# Shaping a Minibinder for a Bacterial Protein-Tyrosine-Phosphatase

The starting design is a helical minibinder of 68 residues that rests its second and third helices against a bacterial protein-tyrosine-phosphatase.

Target sequence: MAPSVLFVCLGNICRSPLAEAAFREEARRIHLDAITDSAGTGGWHVDSPPDPRAQAVALKNGVDISALRGRQVQPADYRRFTHLVAMDHDNLANLRRLAPPDATAELSLLLDHVEGRAGQAVADPYFGEDDGFDVTWADVTAGARALAAELQRRRG

Starting binder sequence: DEEEEELLELLEKLKEALEDGEPLEAFDKIMKQFYKIYDRLPKSKKRKYEKIEKEMYRIYKKAQRAAQ

In silico complex, binder last:
Amino acid sequence: MAPSVLFVCLGNICRSPLAEAAFREEARRIHLDAITDSAGTGGWHVDSPPDPRAQAVALKNGVDISALRGRQVQPADYRRFTHLVAMDHDNLANLRRLAPPDATAELSLLLDHVEGRAGQAVADPYFGEDDGFDVTWADVTAGARALAAELQRRRG
Amino acid sequence: DEEEEELLELLEKLKEALEDGEPLEAFDKIMKQFYKIYDRLPKSKKRKYEKIEKEMYRIYKKAQRAAQ
């Protein structure tokens, strides 16, 4: 019954750990009891800490994500989480393709939850300049706040 | 140099895996081998070889879209 949210990007070292952190902070702020985690569609960063630039932007905003570790999306995630939330359209397409027959989770794009931003993606900051992580933080914070508010409204 | 040759060989393996229609697990393995080398490089070499890294990503994303 309580919501559980898995944020998903490609590598699980940049965007989805930041979305996890932003959502966990917002859920705490509004007193939403929610399980929060993140994972990647790719498997080569399993057990890696978040990208140092992601760690820096989170810390600049008061959140320490250094203890998070990358992991790959598994079939069980589709039943264990109520919501799988993609950062971009490639992530979403891959989540849909990988879904097992018994999947129960709702799949969505993070910024679809933000009024006026439906269809927009959280751009992958990996190959960009360091200040692109500020844009990422702003986008995941907007999405996380909107999603948390939406889930709060659904609770009975 | 020796590191560049190793990274380029891994890029070629990734291209071959795409041509051969390999499953994504094969691509994940090659990507892991790449980062075992790449992550240990000093910043100057990481910057020097970033073009190789970008091509690895481009091919991986292409493989994901083709996966079925």
């Amino acid at each position: 019954m309580a919501p559980s949210v898995l944020f998903v990007c490609l590598g699980n070292i940049c965007r989805s750990p930041l979305a996890e952190a932003a959502f966990r902070e917002e859920a705490r702020r509004i007193h939403l009891d929610a399980i929060t985690d993140s994972a990647g569609t790719g498997g080569w960063h399993v057990d890696s800490p978040p990208d140092p630039r992601a760690q820096a932007v989170a810390l600049k905003n008061g959140v320490d994500i250094s203890a998070l570790r990358g992991r790959q999306v598994q079939p069980a995630d589709y039943r264990r989480f109520t919501h799988l939330v993609a950062m971009d359209h490639d992530n979403l397409a891959n989540l849909r393709r990988l879904a097992p027959p018994d999947a129960t989770a709702e799949l969505s794009l993070l910024l679809d939850h933000v009024e006026g931003r439906a269809g927009q993606a959280v751009a992958d900051p990996y190959f960009g300049e360091d200040d692109g992580f500020d844009v990422t933080w702003a986008d995941v914070t907007a999405g996380a706040r909107a999603l948390a508010a939406e889930l709060q409204r659904r609770r009975g | 140099d020796e590191e560049e040759e190793e990274l380029l060989e891994l890029l070629e393996k990734l291209k071959e895996a795409l041509e051969d229609g390999e499953p994504l697990e094969a691509f994940d393995k090659i990507m892991k081998q790449f980062y075992k080398i790449y992550d240990r490089l000093p910043k100057s070499k990481k910057r020097k070889y970033e073009k190789i890294e970008k091509e690895m990503y481009r091919i991986y994303k292409k493989a994901q879209r083709a996966a079925q």

All structures here are computed, and the effect of each mutation is inferred from the predicted interface rather than measured.

On binder helix 2, Met31, Lys32 and Tyr35 gather around target Trp44, while Asp28 hydrogen-bonds to target Gln72. On helix 3, Glu50, Glu53 and Lys54 meet the target loop bearing Tyr126 and Phe127. Binder Tyr57 spans from that loop to target Leu10 and Trp44, which binder Tyr60 also touches. Farther along, Gln64 hydrogen-bonds to target Thr41 and Asn94, and Arg65 forms a salt bridge with target Asp90.

Each round mutates the incumbent, the best binder so far. Residues belong to the binder unless identified as the target's.

## Around target Trp44 and Arg97

Round 1 tests Tyr35Phe, which is expected to enhance affinity. Without its hydroxyl, the ring stays against target Trp44 and also meets target His45, suggesting that a less polar ring suits this aromatic pair. Tyr57 gains hydrogen bonds to both, and Lys32 reaches target Gly43, although Gln64 loses its bonds to target Thr41 and Asn94 and Tyr60 leaves target Leu10. The variant becomes the incumbent.

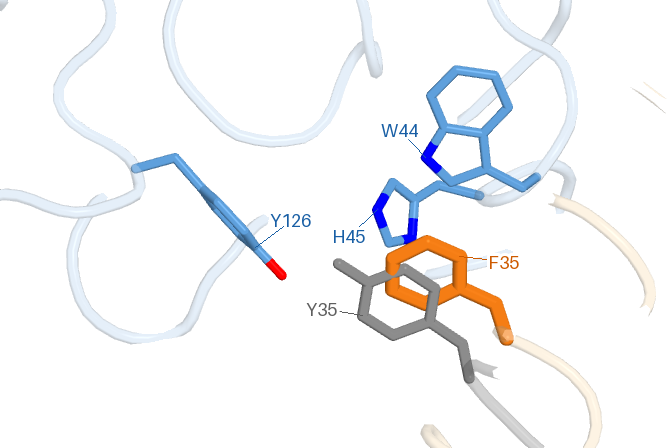
Tyr35Phe beside target Trp44, His45 and Tyr126, with the old side chain gray, the new one orange and target residues blue. Throughout, dashed lines are the polar contacts of just the one model drawn; only those that persist from model to model count as bonds in the text.

In round 2, Asp28Tyr/Gln68Lys is expected to reduce affinity sharply. In the incumbent, Asp28 grazes target Trp44 and Gln72, and Gln68 lies against target Ala93. The variant cannot be placed reliably, so neither the added bulk nor the added positive charge can be singled out.

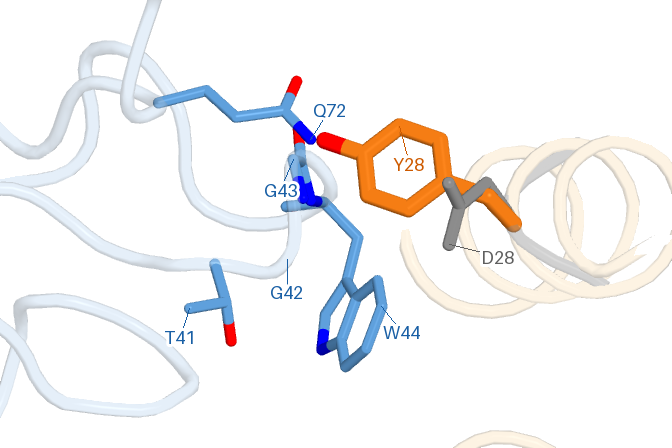
Asp28Tyr laid onto the earlier design's pose, near target Thr41, Gly42, Gly43, Trp44 and Gln72.

Round 3 introduces Tyr57Trp, and a large loss of affinity is expected. The tyrosine touches target Leu10, Trp44, Tyr126 and Phe127 while hydrogen-bonding to target Trp44 and His45. With tryptophan, no dependable binding arrangement emerges, plausibly because the larger ring fits poorly and lacks the hydroxyl.

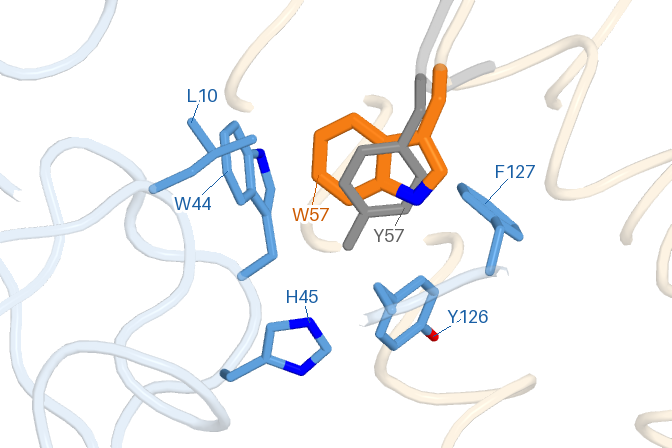
Tyr57Trp among target Leu10, Trp44, His45, Tyr126 and Phe127.

Leu24Phe, in round 4, is expected to leave affinity about the same. Leucine only skims target Asn94 and Arg97, whereas phenylalanine rests against that arginine, and Asp28 gains a hydrogen bond to the backbone of target Gly43. The added contacts bring no evident benefit, and the incumbent stands.

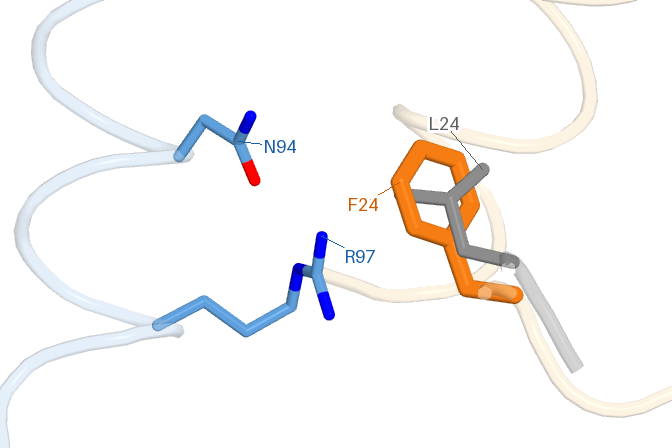
Leu24Phe near target Asn94 and Arg97.

With Met31Asp in round 5, expected affinity falls steeply. Methionine lays a flexible, nonpolar chain against target Trp44, while the aspartate variant has no reliable placement. Burying a short, charged group against an indole probably costs hydration without replacing the lost packing.

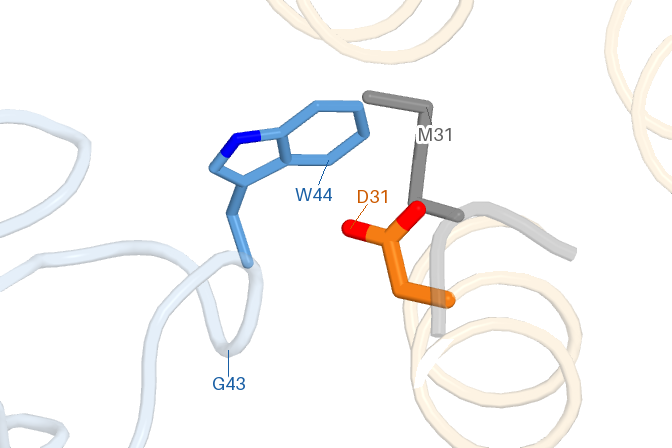
Met31Asp beside target Gly43 and Trp44.

Round 6 makes Tyr60Arg, which is expected to reduce affinity. Either side chain contacts target Trp44, and Asp28 now does so more fully, so the contacts alone do not explain the loss. An aromatic ring may simply complement this surface better.

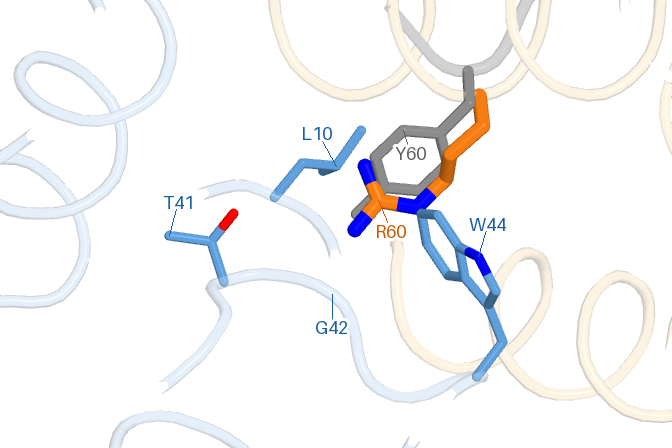
Tyr60Arg with target Leu10, Thr41, Gly42 and Trp44.

For Lys32Val/Tyr57Trp in round 7, lower affinity is expected. Val32 keeps target Trp44 but loses target Gly43, and Trp57 retains only its packing with target Trp44 and Phe127. The binder shifts, gaining hydrogen bonds from Asp28 to target Trp44 and from Asp39 to target His45 and Ser48, but breaking the salt bridges from Lys61 and Arg65 to target Asp124 and Asp90. This rearrangement may be why the loss is milder than with Tyr57Trp alone.

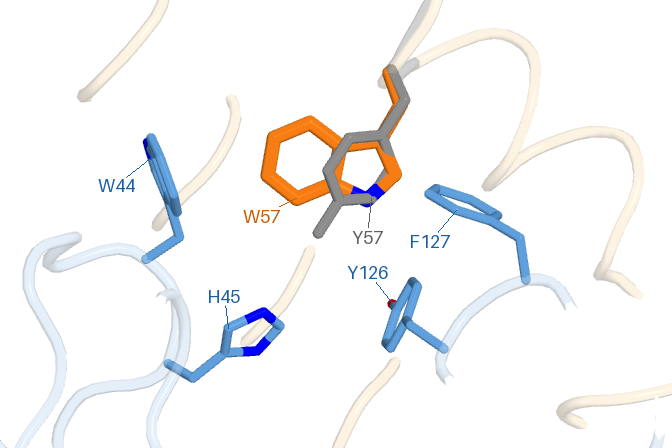
Tyr57Trp with the old binder laid onto the new pose, beside target Trp44, His45, Tyr126 and Phe127.

## The target helix from Asp90 to Arg97

Round 8 combines Leu24Phe/Gln64Asn and is expected to enhance affinity. Gln64 merely touches target Asn94, whereas the shorter asparagine hydrogen-bonds to it, and Phe24 makes only glancing contact with target Arg97. Since Leu24Phe alone is neutral, the better-placed amide is the likely cause, though the two may cooperate. Both mutations enter the incumbent.

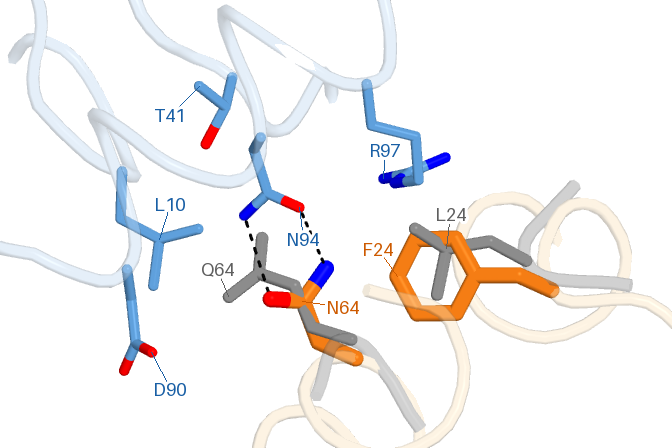
Leu24Phe/Gln64Asn with target Leu10, Thr41, Asp90, Asn94 and Arg97.

In round 9, Arg65Gln is expected to reduce affinity. Arginine lies against target Asp90 and pairs with its charge, while the shorter, neutral glutamine hardly reaches it. The missing salt bridge probably accounts for the loss.

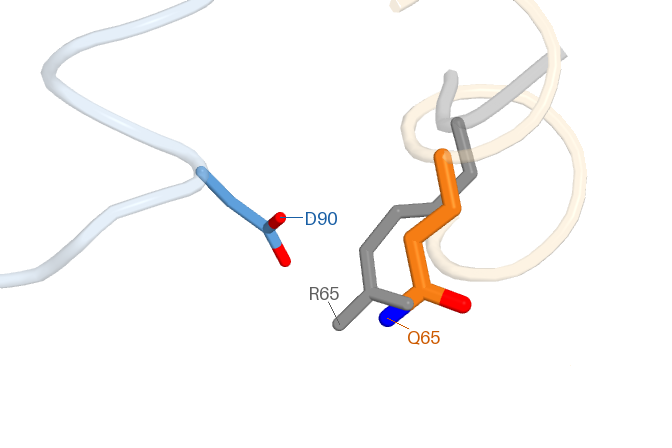
Arg65Gln beside target Asp90.

Phe24Ile follows in round 10, with an expected gain in affinity. Both residues only brush target Arg97, so the contacts offer no explanation. Isoleucine is carried forward in the new incumbent.

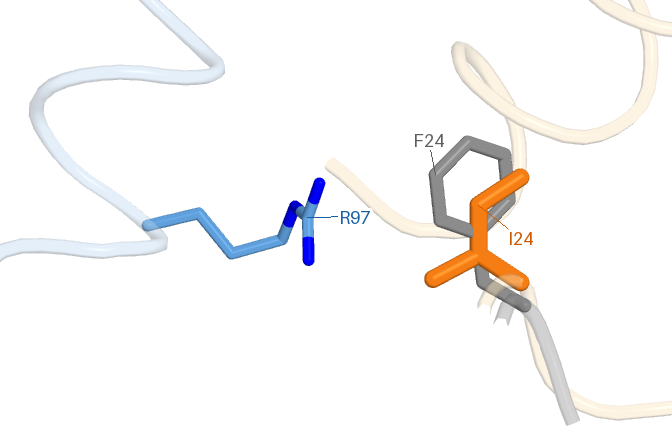
Phe24Ile near target Arg97.

## The target's aromatic loops and the binder's outer surface

Round 11 tries Tyr60Gln, which is expected to reduce affinity. Contact with target Trp44 persists and Ala67 meets target Arg97, but Asn64 loses its hydrogen bond to target Asn94. As with arginine here, a flexible polar chain seems a poor substitute for a broad, rigid ring.

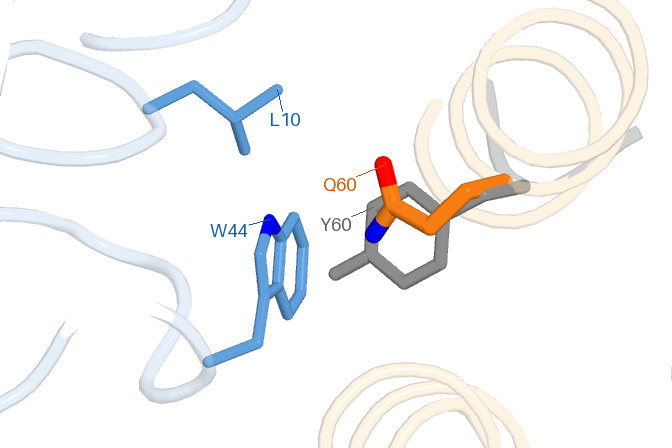
Tyr60Gln beside target Leu10 and Trp44.

Little change in affinity is expected from Lys32Ile in round 12. Isoleucine gives up target Gly43 but still touches target Trp44, suggesting that hydrocarbon contact matters more here than charge. The incumbent keeps lysine.

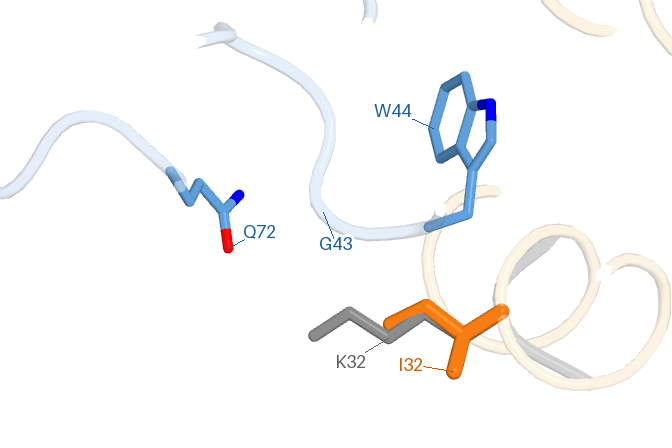
Lys32Ile with target Gly43, Trp44 and Gln72.

Round 13 reverses a charge with Glu50Arg, and expected affinity holds steady. Glutamate touches target Phe127, whereas arginine finds no lasting partner, so this contact appears dispensable. The mutation is not retained.

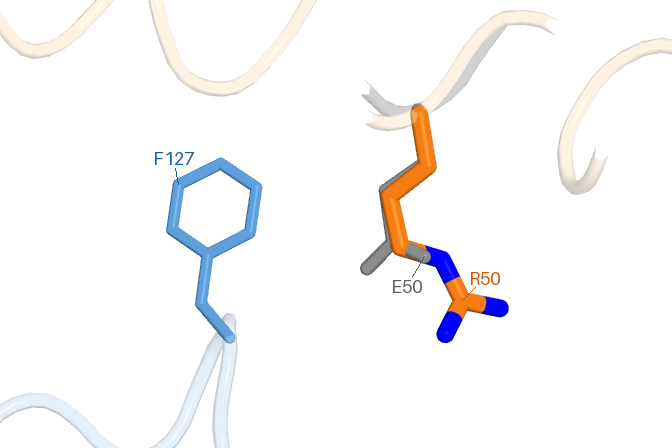
Glu50Arg near target Phe127.

Glu6Lys, in round 14, is expected to have little effect on affinity. Neither side chain at this helix 1 position engages the target consistently, and the incumbent is unchanged.

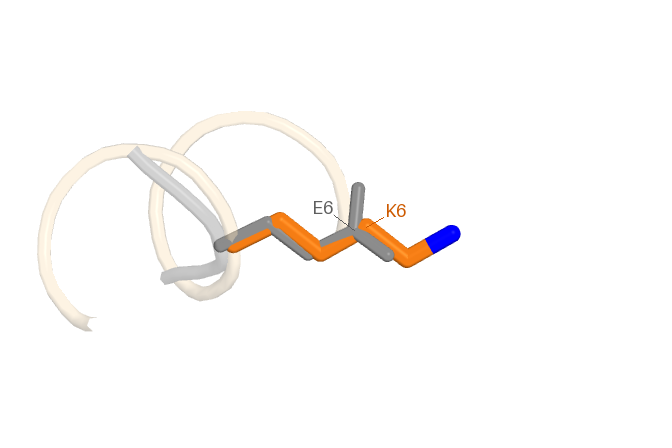
Glu6Lys, with no target residue close enough to be drawn.

Round 15 pairs Asp28Glu/Lys61Gly, leaving expected affinity about level. Like aspartate, Glu28 grazes target Trp44, and it also skims target Thr41 and Gln72. Glycine removes the salt bridge to target Asp124, and Arg65 loses its packing against target Asp90. New hydrogen bonds from Gln68 to target Asn94 and the backbone of target Asp90 may compensate. Neither mutation is kept.

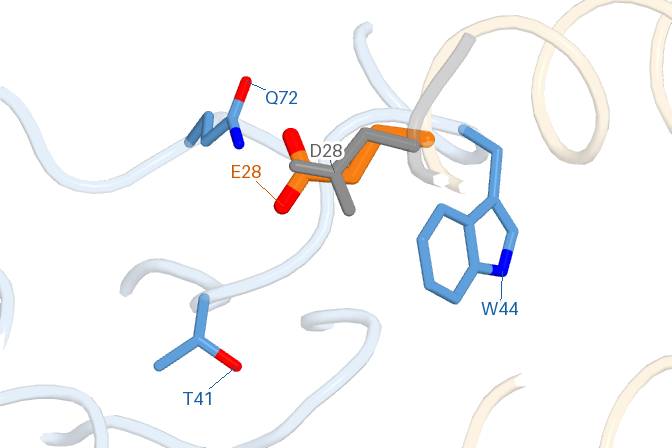
Asp28Glu near target Thr41, Trp44 and Gln72.

In round 16, Glu53Trp is expected to reduce affinity greatly. Tryptophan still touches target Tyr126 and Phe127 but lacks glutamate's hydrogen bond to that tyrosine. One helical turn away, Tyr57 loses its hydrogen bonds to target Trp44 and His45 and its contact with target Tyr126. The bulky ring thus appears to unsettle its neighbor as well.

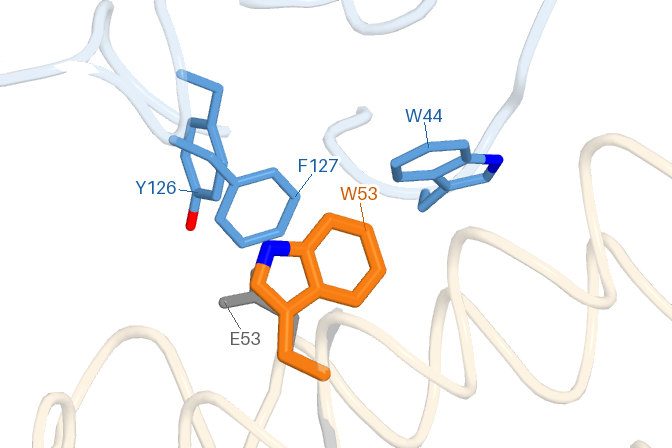
Glu53Trp beside target Trp44, Tyr126 and Phe127.

## The whole interface

The best design carries Leu24Ile/Tyr35Phe/Gln64Asn relative to the start. Its interface is predicted with confidence, and its expected affinity is far higher than that of the starting design.

Final binder sequence: DEEEEELLELLEKLKEALEDGEPIEAFDKIMKQFFKIYDRLPKSKKRKYEKIEKEMYRIYKKANRAAQ

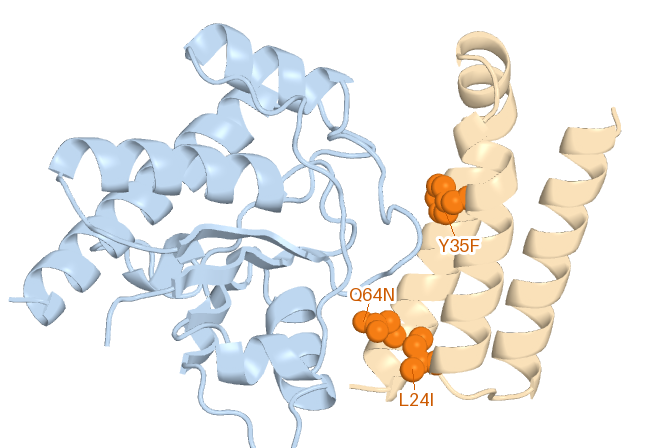
The final complex, with the target pale blue, the binder pale orange and side chains that differ from the start as orange spheres.

The predictions favor a binder that surrounds target Trp44 with nonpolar and aromatic surface: methionine at 31, phenylalanine at 35 and tyrosine at 60. Tyrosine at 57 links the target's two aromatic loops through packing and hydrogen bonds. Around this core they favor well-matched polar partners, with Glu53 for target Tyr126, Asn64 for target Asn94 and Arg65 for target Asp90. Isoleucine is preferred at 24 for unclear reasons, while positions 6, 32 and 50 tolerate the single mutations tried.

The predictions disfavor tryptophan at 53 or 57, aspartate at 31, flexible polar chains at 60, loss of the salt bridge at 65, and the combination Asp28Tyr/Gln68Lys.